A helical minibinder against a Kribbella esterase

The starting design was a helical minibinder of 81 residues, lying against a mostly helical patch of a lysophospholipase L1-like esterase from Kribbella. None of these binders was made or assayed, so every structure and binding effect described here is a computed prediction.

Target sequence: MKHARILATAATAVALFVGTSVPAQADFGSGTLGNWQAMSHGIVGSWSTADVGVVGDSITTRCYRSLGTLVARQGETLAVNYWSGRPTAPTVDWILAQPRLPRVLVVQSGSNDIFDPRPVSAQVARLKARLPAGTILLWVDVQVSRTRYPAAVQLADQRNSMWVNNQLRENLPKAQIIPWSWWLASNPGRIGYYLQDGVHPWTVAGSGHGDGCAFWAVVMMTVVGPAIQ

Starting binder: MKYFEYIQKFFDAENPEEKLKVLEEIIDKESPKTARTIILLILFLYDDKKADELLKALRSKKLTKEEKKEKVKKIFEKIKS

Structure prediction before any mutation:
């Protein structure tokens, strides 16, 4: 038995280099993951001493200050790692690389897995298996429907968000899931009122919209508040 | 659960009088710490400028539930104007 790939040495070499071009990646209707490594990222607060830690993507990048206000008003401290565009696998890698974690750990990840949701369940399971005993794991679920794209992409974003959220529910009890998507969907127009582009909360209130980061912080605290006591 | 239910009830209430009833219910039914926390979350969204004044009233160990409800009513009425 022989393959034409092997026998076409020059064309195979050209095809192999062309085959390494990434446009052949799976596309579940939301497009492809961008170069998230180059995007905004940072660490705020002390992971070794904070009462609660949040690891997240661009939503956390935008909104961690609003959450910090509410955490501080309860007399507690917040540590944050944010990295815009980061999908869940490298988010879990970052968490597991830390020598110490806060007792309450919140993961805000999955919005950047809409491009390929398949790995999410394995990453949640990997994190659960490796967290220190006594760590309270909370996970924010996902709402993505990017309004600047055609309707077909927006529908794919919604479907892929649900796929991520189903994987969260398969791996975590309801009490450990922060129901961000449900809060947004439970009232007509709330998504449009709080999210500027179907993903990212508004950072301030304005004409015709609310302070989406304030809303996000409140939703977070409905689960985080009881967890940090 | 409880936090979620109260916050949603407040924002779903159709008018200021029904919203105030939700704040009063929280004070009546919940421990002082839980009531304070839930009401601060509500005000963070609704009118954050009054949150510090209300926090002081709700932190008081000397005020009764009825006195706390009266202070909340007065502060809330300033917000809705």
């Amino acid at each position: 038995m022989k393959h034409a790939r092997i026998l076409a040495t020059a064309a195979t070499a050209v095809a192999l280099f062309v085959g390494t071009s990434v446009p052949a990646q799976a596309d579940f209707g939301s497009g492809t993951l961008g170069n998230w490594q180059a995007m905004s990222h940072g660490i705020v607060g002390s992971w070794s001493t904070a009462d609660v830690g949040v690891v997240g993507d661009s939503i956390t990048t935008r909104c961690y200050r609003s959450l910090g206000t509410l955490v501080a008003r309860q007399g507690e401290t917040l540590a944050v790692n944010y990295w815009s565009g980061r999908p869940t696998a490298p988010t879990v890698d970052w968490i597991l690389a830390q020598p110490r974690l806060p007792r309450v750990l919140v993961v805000q990840s999955g919005s950047n897995d809409i491009f390929d949701p398949r790995p999410v369940s394995a990453q949640v399971a990997r994190l659960k298996a490796r967290l220190p005993a006594g760590t309270i794991l909370l996970w924010v679920d996902v709402q993505v429907s990017r309004t600047r794209y055609p309707a077909a992409v927006q529908l794919a974003d919604q479907r892929n968000s649900m796929w991520v959220n189903n994987q969260l529910r398969e791996n975590l009890p309801k009490a450990q899931i922060i129901p961000w998507s449900w809060w947004l969907a439970s009232n007509p127009g709330r998504i449009g009122y709080y999210l500027q582009d179907g993903v990212h909360p508004w950072t301030v209130a304005g004409s015709g919209h609310g302070d989406g980061c304030a809303f996000w912080a409140v939703v977070m605290m409905t689960v985080v508040g009881p967890a940090i006591q | 659960m409880k936090y979620f239910e109260y916050i949603q009830k407040f924002f779903d209430a159709e008018n200021p009088e029904e919203k105030l009833k939700v704040l009063e219910e929280i004070i009546d039914k919940e421990s002082p710490k839980t009531a304070r926390t839930i009401i601060l979350l509500i005000l963070f969204l609704y009118d954050d400028k009054k949150a510090d004044e209300l926090l002081k009233a709700l932190r008081s160990k000397k005020l009764t539930k009825e006195e706390k409800k009266e202070k909340v009513k007065k502060i809330f009425e300033k917000i809705k104007s």

From the binder's first helix, Tyr3 rested on the target's Thr222 and Pro226, Phe4 on Trp182 and Trp183, and Ile7 on Trp183 and Val218. From its third helix, Leu41 met the target's Leu70, Val218 and Met221, Phe44 met Ser66, Thr69, Leu70 and Ala214, and Leu45 met Ala214, Phe215 and Val218. In the following loop, binder Asp48 formed a salt bridge with target Arg73. Each variant was built on the baseline, meaning the best design up to that point, and all mutations refer to the binder.

The F44M variant's predicted affinity was far lower than that of the starting design. Phe44 had lain across the target's Ser66, Thr69, Leu70 and Ala214, but with methionine the binder could not be placed reliably. Methionine is also hydrophobic, so the broad, rigid shape of the ring probably mattered. The baseline stayed as it was.

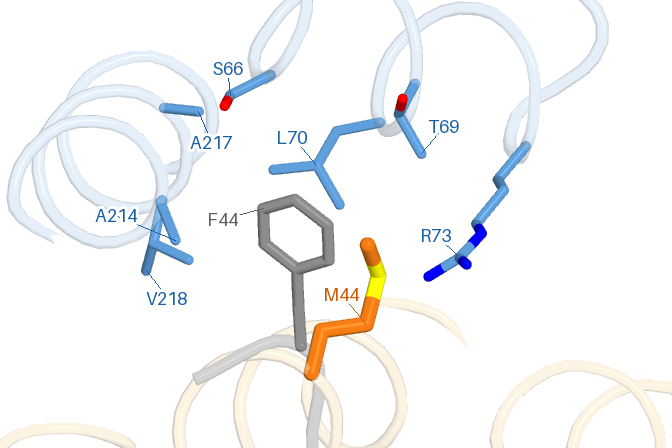
F44M, overlaid on the earlier pose near target Ser66, Thr69, Leu70 and Ala214, with the old side chain gray, the new one orange and target residues blue. Only one of the repeated predictions is pictured each time, with dashes for its possible hydrogen bonds; the text follows the consensus of the predictions, so the two can differ.

Applied together, M1N, F4R and Q8M favored binding in the model. At the binder's tip, Asn1 hydrogen-bonded to the backbone of target Thr222, where Met1 had made no lasting contact. Arg4 took over the packing on the target's Trp182 and Trp183, which suits a long side chain whose flat, charged end can lie against aromatic rings. Met8 settled on target Trp183 and Arg190, whereas Gln8 had only grazed the surface, and binder Lys33 reached target Gln229. The credit could not be divided, and all three mutations entered the baseline.

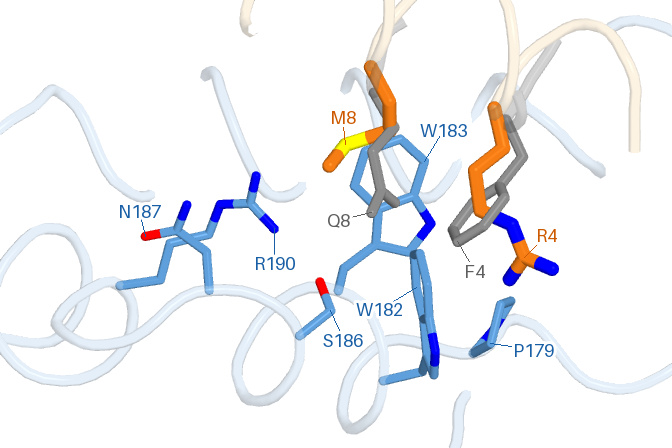
F4R and Q8M beside target Trp182, Trp183 and Arg190.

The variant with N1M, L41G and F76L showed greatly reduced predicted binding, and no dependable bound arrangement emerged. Glycine removed the side chain that had covered the target's Leu70 and Met221, and it also tends to destabilize helices. That made it a likely culprit, although Met1 gave up the side chain used to bond to target Thr222, and F76L, away from the interface, might have disturbed the fold. The variant was dropped.

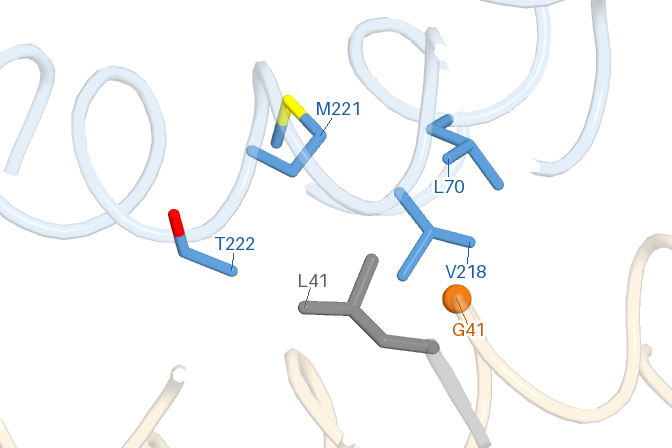
L41G facing target Leu70, Val218 and Met221.

With R4W, K33S and F44I, modelled affinity fell far below the baseline's. No convincing complex remained to inspect. Isoleucine replaced the ring over the target's Leu70 and Ala214 with a shorter, branched group, echoing F44M. Bulky Trp4 beside the target's tryptophans, or a Ser33 too short to reach target Gln229, could also have contributed. None was kept.

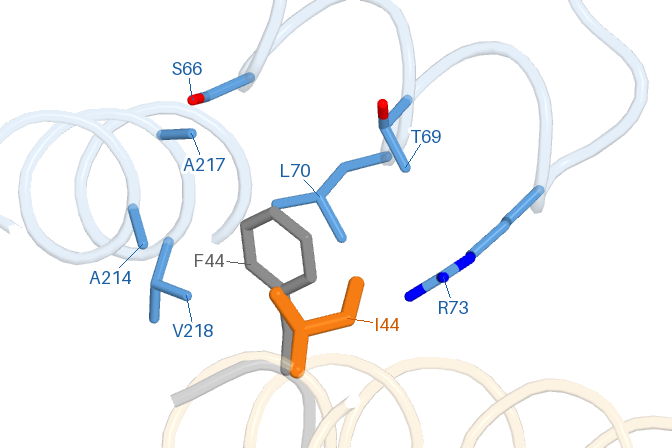
F44I, overlaid on the earlier pose near target Thr69, Leu70 and Ala214.

F44D with A51Y strongly disfavored predicted binding, again leaving the binder's position uncertain. Aspartate put a charge where Phe44 had covered a largely nonpolar surface, and burying a charge is usually costly. Tyr51 added bulk in the fourth helix, where alanine had just brushed target Arg73. Both were discarded.

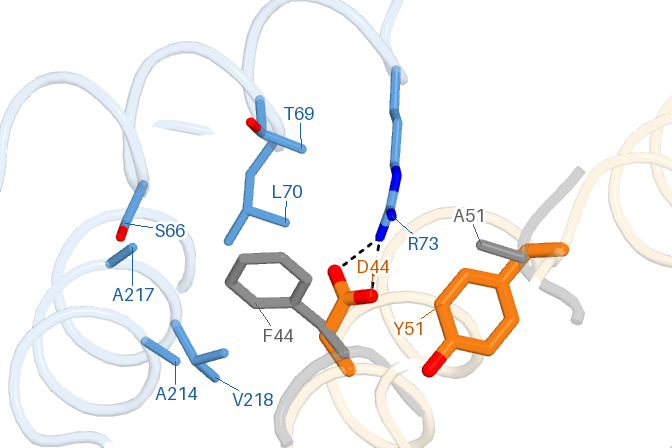
F44D and A51Y, with target Leu70, Arg73 and Ala214.

The R4K and L41V variant showed essentially unchanged binding in the prediction. Lys4 lay on the target's Trp182 and Trp183 as arginine had, and Val41 kept Met221 while trading Leu70 for Val218. Elsewhere, gains such as a salt bridge from binder Asp52 to target Arg73 came with lost contacts to the target's Arg190 and Gln229. These conservative swaps seemed tolerable as a pair, but the baseline was retained.

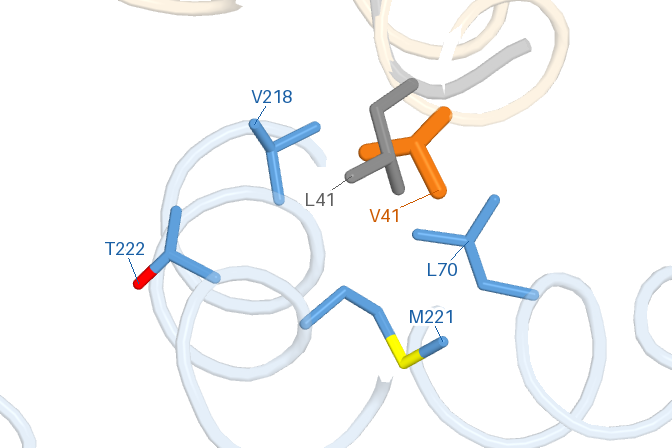
L41V among target Leu70, Val218 and Met221.

The expected affinity of the Y3F and A51L variant was much lower than the baseline's. Phe3 still rested on the target's Thr222 and Pro226. Leu51 now pressed on target Arg73, and binder Arg59 bonded to that residue's backbone, but the Asp48 salt bridge disappeared. Leucine may have disrupted the charge pair, though the missing tyrosine hydroxyl could also have mattered. Neither mutation went forward.

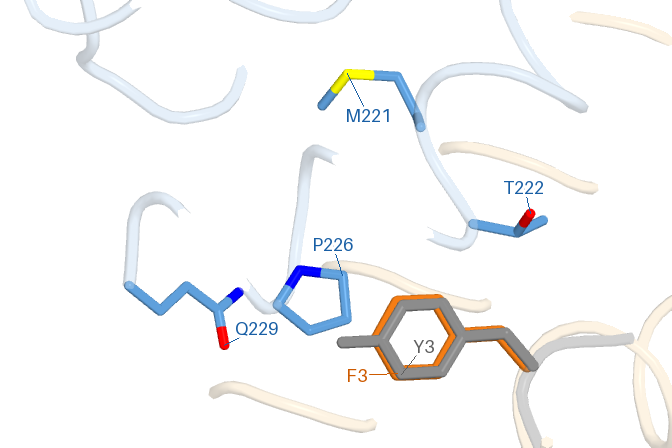
Y3F near target Thr222, Pro226 and Gln229.

L45V with D48E disfavored binding in the model. Val45 left the target's Ala214, kept Phe215 and touched Tyr194 and Val218, while Glu48 preserved the salt bridge to Arg73. New salt bridges formed from binder Asp12 to target Arg190 and from binder Asp52 to target Arg73, although the contact with target Gln229 was lost. Extra charge pairs may not have compensated for a poorer fit of the shorter valine. The variant was set aside.

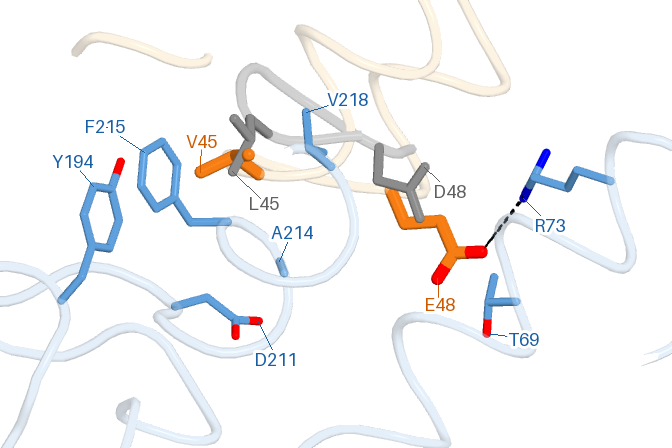
L45V and D48E, with target Arg73, Tyr194, Ala214 and Phe215.

The M8Q and F44A variant showed sharply reduced predicted binding. Ala44 only skimmed the target's Leu70, Arg73 and Ala214, presumably leaving empty the space the ring had filled. Gln8 lay on the target's Trp182 and Trp183 but lost Arg190. Despite added contacts from binder Phe11 and Thr37, the variant was rejected.

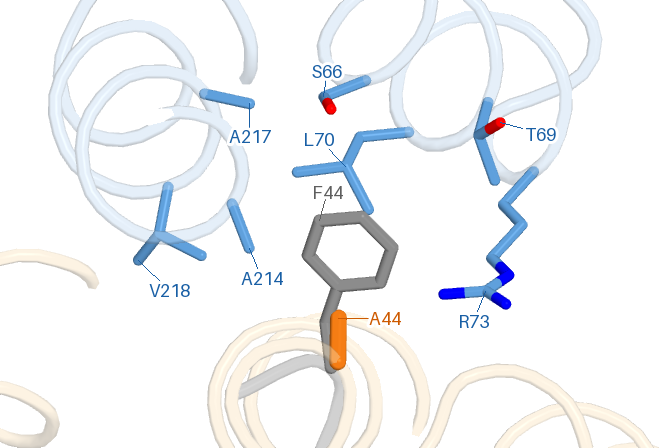
F44A opposite target Leu70, Arg73 and Ala214.

With K33R and R59K, computed affinity rose above the baseline's. The contacts did not explain why: Arg33, on the third helix, touched target Gln229 more lightly than lysine had, and position 59, on the fourth, had no persistent target contact before or after. Both mutations joined the baseline.

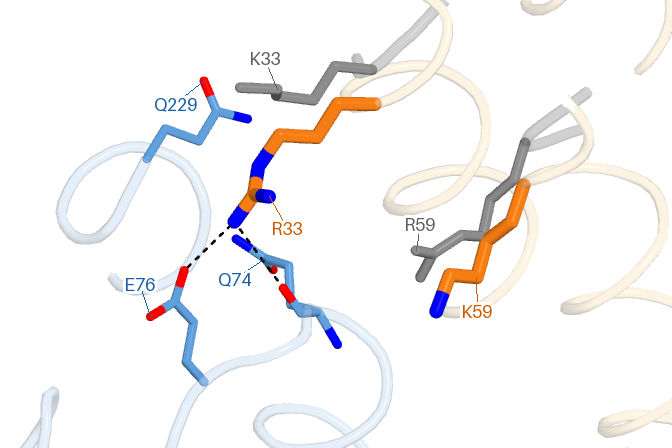
K33R and R59K, with target Gln74, Glu76 and Gln229.

Y3E with L45Y strongly disfavored modelled binding and gave no reliable placement. Glutamate replaced the ring on the target's Thr222 and Pro226 with a charge, while tyrosine may have been too large for the space Leu45 occupied by target Ala214 and Phe215. Either could have been responsible, and neither was kept.

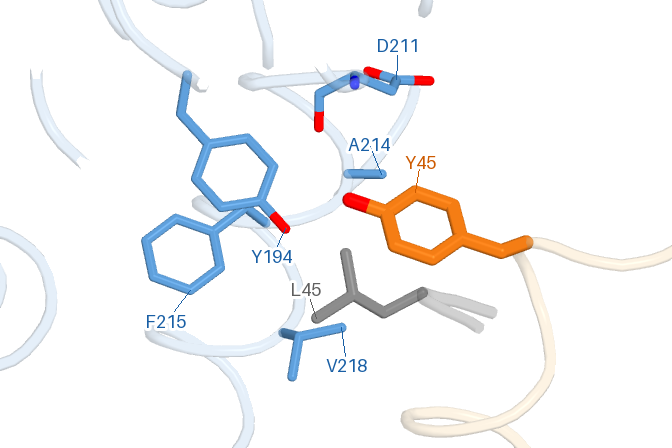
L45Y, overlaid on the earlier pose near target Ala214, Phe215 and Val218.

The variant with R4F, M8Q and R33K, all returns to starting residues, showed reduced predicted binding. Phe4 added the target's Pro179 to the tryptophan pair, Gln8 touched both tryptophans, and Lys33 grazed Gln229. The contacts, if anything more extensive, did not account for the decline. The baseline kept Arg4, Met8 and Arg33.

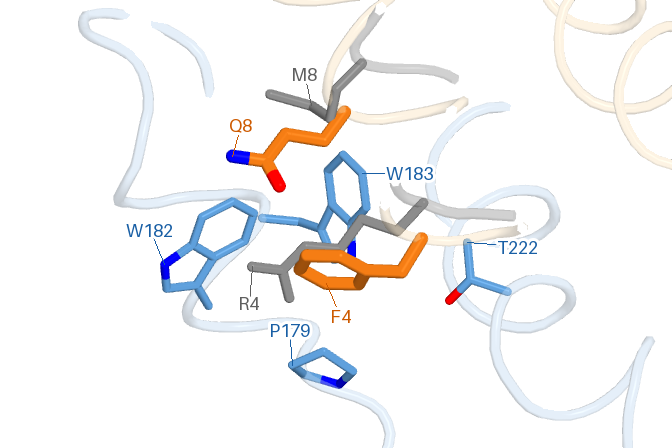
R4F and M8Q beside target Pro179, Trp182 and Trp183.

With Y3F alone, predicted affinity was lower than the baseline's. The ring stayed on the target's Thr222 and Pro226, so the loss pointed to the hydroxyl, perhaps as a partner for water or a nearby polar group. This also suggested that Y3F had contributed to the earlier drop alongside A51L. Tyr3 stayed.

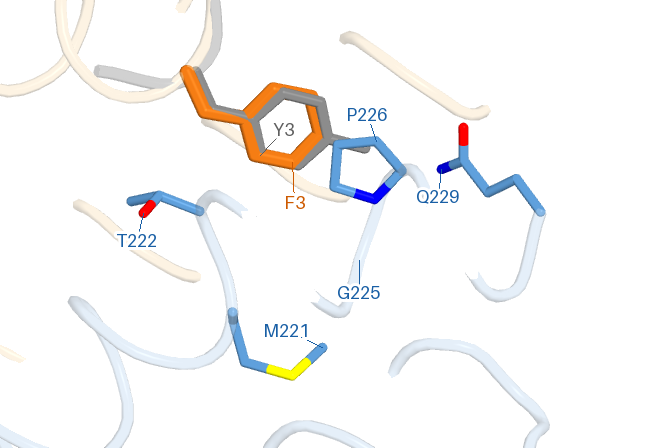
Y3F alone, with target Thr222, Pro226 and Gln229.

Together, R4I, T34H and L41F heavily disfavored predicted binding, and the binder found no well-defined position. Phe41 may have crowded the target's Leu70 and Met221, where leucine and valine had both fitted. Ile4 also changed the group facing the target's tryptophans, and His34 replaced a residue with no regular target contact, so the cause remained open. All were discarded.

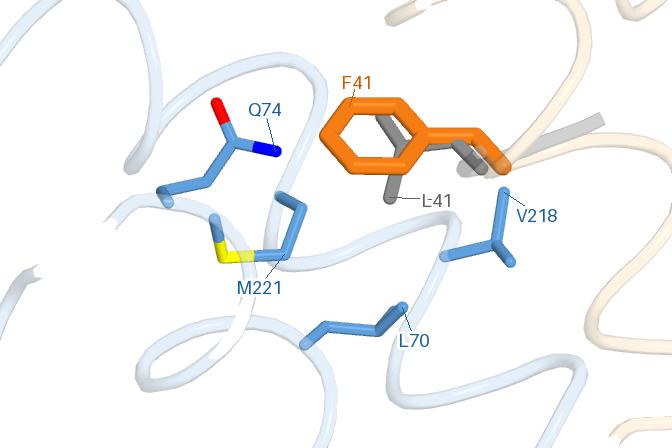
L41F facing target Leu70, Val218 and Met221.

The Y3T, R4L and T34N variant showed greatly reduced binding in the model. Thr3 lost the target's Pro226 and scarcely reached Thr222, whereas Leu4 maintained the tryptophan contacts and Asn34 stayed clear of the target. Losing the ring at position 3 was the most visible explanation. The baseline did not change.

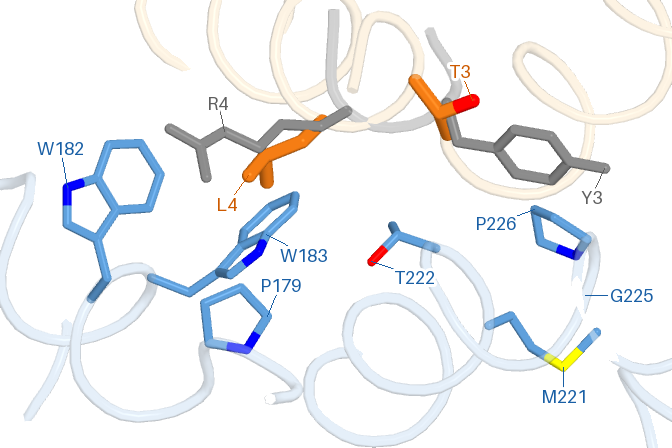
R4L and Y3T, with target Trp182, Trp183, Thr222 and Pro226.

The K50N variant's predicted affinity was higher than the baseline's. Neither lysine nor asparagine at this loop position held any contact with the target. An indirect effect on the loop carrying binder Asp48 was conceivable, but the contacts offered no explanation. Asn50 was carried forward.

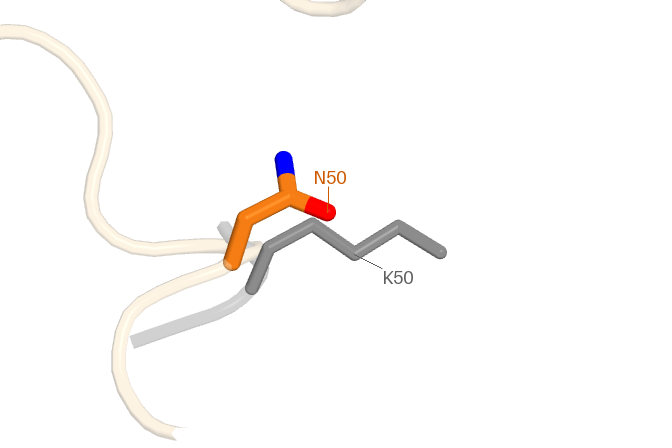
K50N, with no target residue close enough to be drawn.

On its own, L45K strongly disfavored predicted binding, leaving no trustworthy complex. Leu45 had nestled against the target's Ala214, Phe215 and Val218, a nonpolar cluster that probably could not accommodate lysine's charge. Leucine was retained.

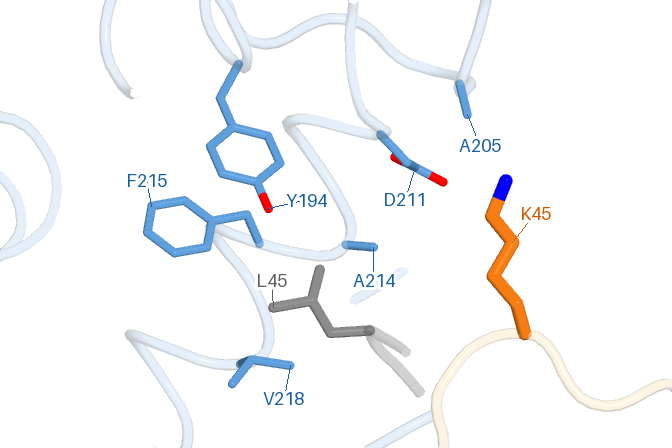
L45K, overlaid on the earlier pose near target Ala214, Phe215 and Val218.

The variant with N1M, R4F and R33N showed much weaker predicted binding. Met1 lost the hydrogen bond to target Thr222. Asn33 lost both the Gln229 contact and a salt bridge to target Glu76 that Arg33 made in this baseline, and binder Thr37 came off target Gln74. Since Phe4 still covered the tryptophans, the missing polar links were the likelier cause. The variant was not adopted.

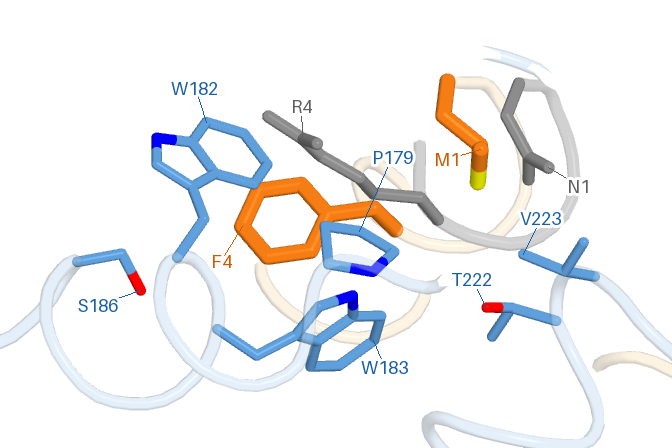
R4F and N1M, with target Trp182, Trp183 and Thr222.

The best design overall carried M1N, F4R, Q8M, K33R, K50N and R59K. It was predicted to bind far better than the start, with a confidently modelled interface in which binder Tyr3 also hydrogen-bonded to target Gln229 and binder Thr37 to target Gln74.

Final binder: NKYREYIMKFFDAENPEEKLKVLEEIIDKESPRTARTIILLILFLYDDKNADELLKALKSKKLTKEEKKEKVKKIFEKIKS

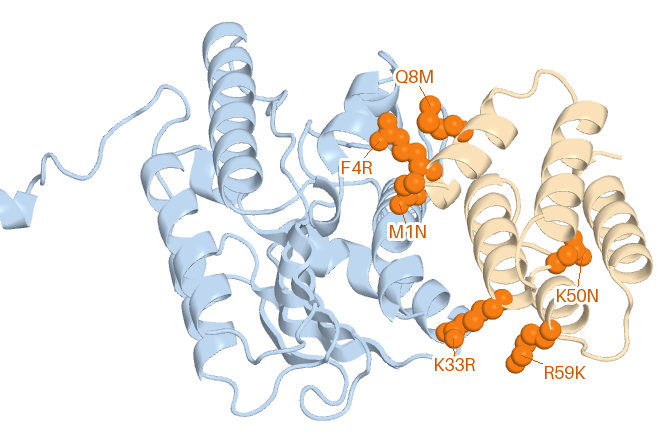
The final complex, with the target pale blue, the binder pale orange and side chains that differ from the start as orange spheres.

The predictions favored a well-fitted hydrophobic center on the binder's third helix: phenylalanine at 44 over the target's Leu70 and Ala214, leucine at 45 against Phe215 and Val218, and a medium aliphatic residue at 41 by Met221. On the first helix they favored tyrosine at 3 on target Pro226, with Arg4, Ile7 and Met8 against the tryptophan patch, where lysine at 4 also appeared acceptable. Around the edge, the favored design paired binder Asn1 with target Thr222, Arg33 with Glu76, and Asp48 with Arg73, and it had asparagine at 50 for reasons that remained unclear. The clearest changes to avoid were replacing Phe44, putting a charge at 45 and removing the Tyr3 hydroxyl. Glycine or an aromatic ring at 41, and bulk at 51, also fared badly in the predictions, though only in combination with other mutations.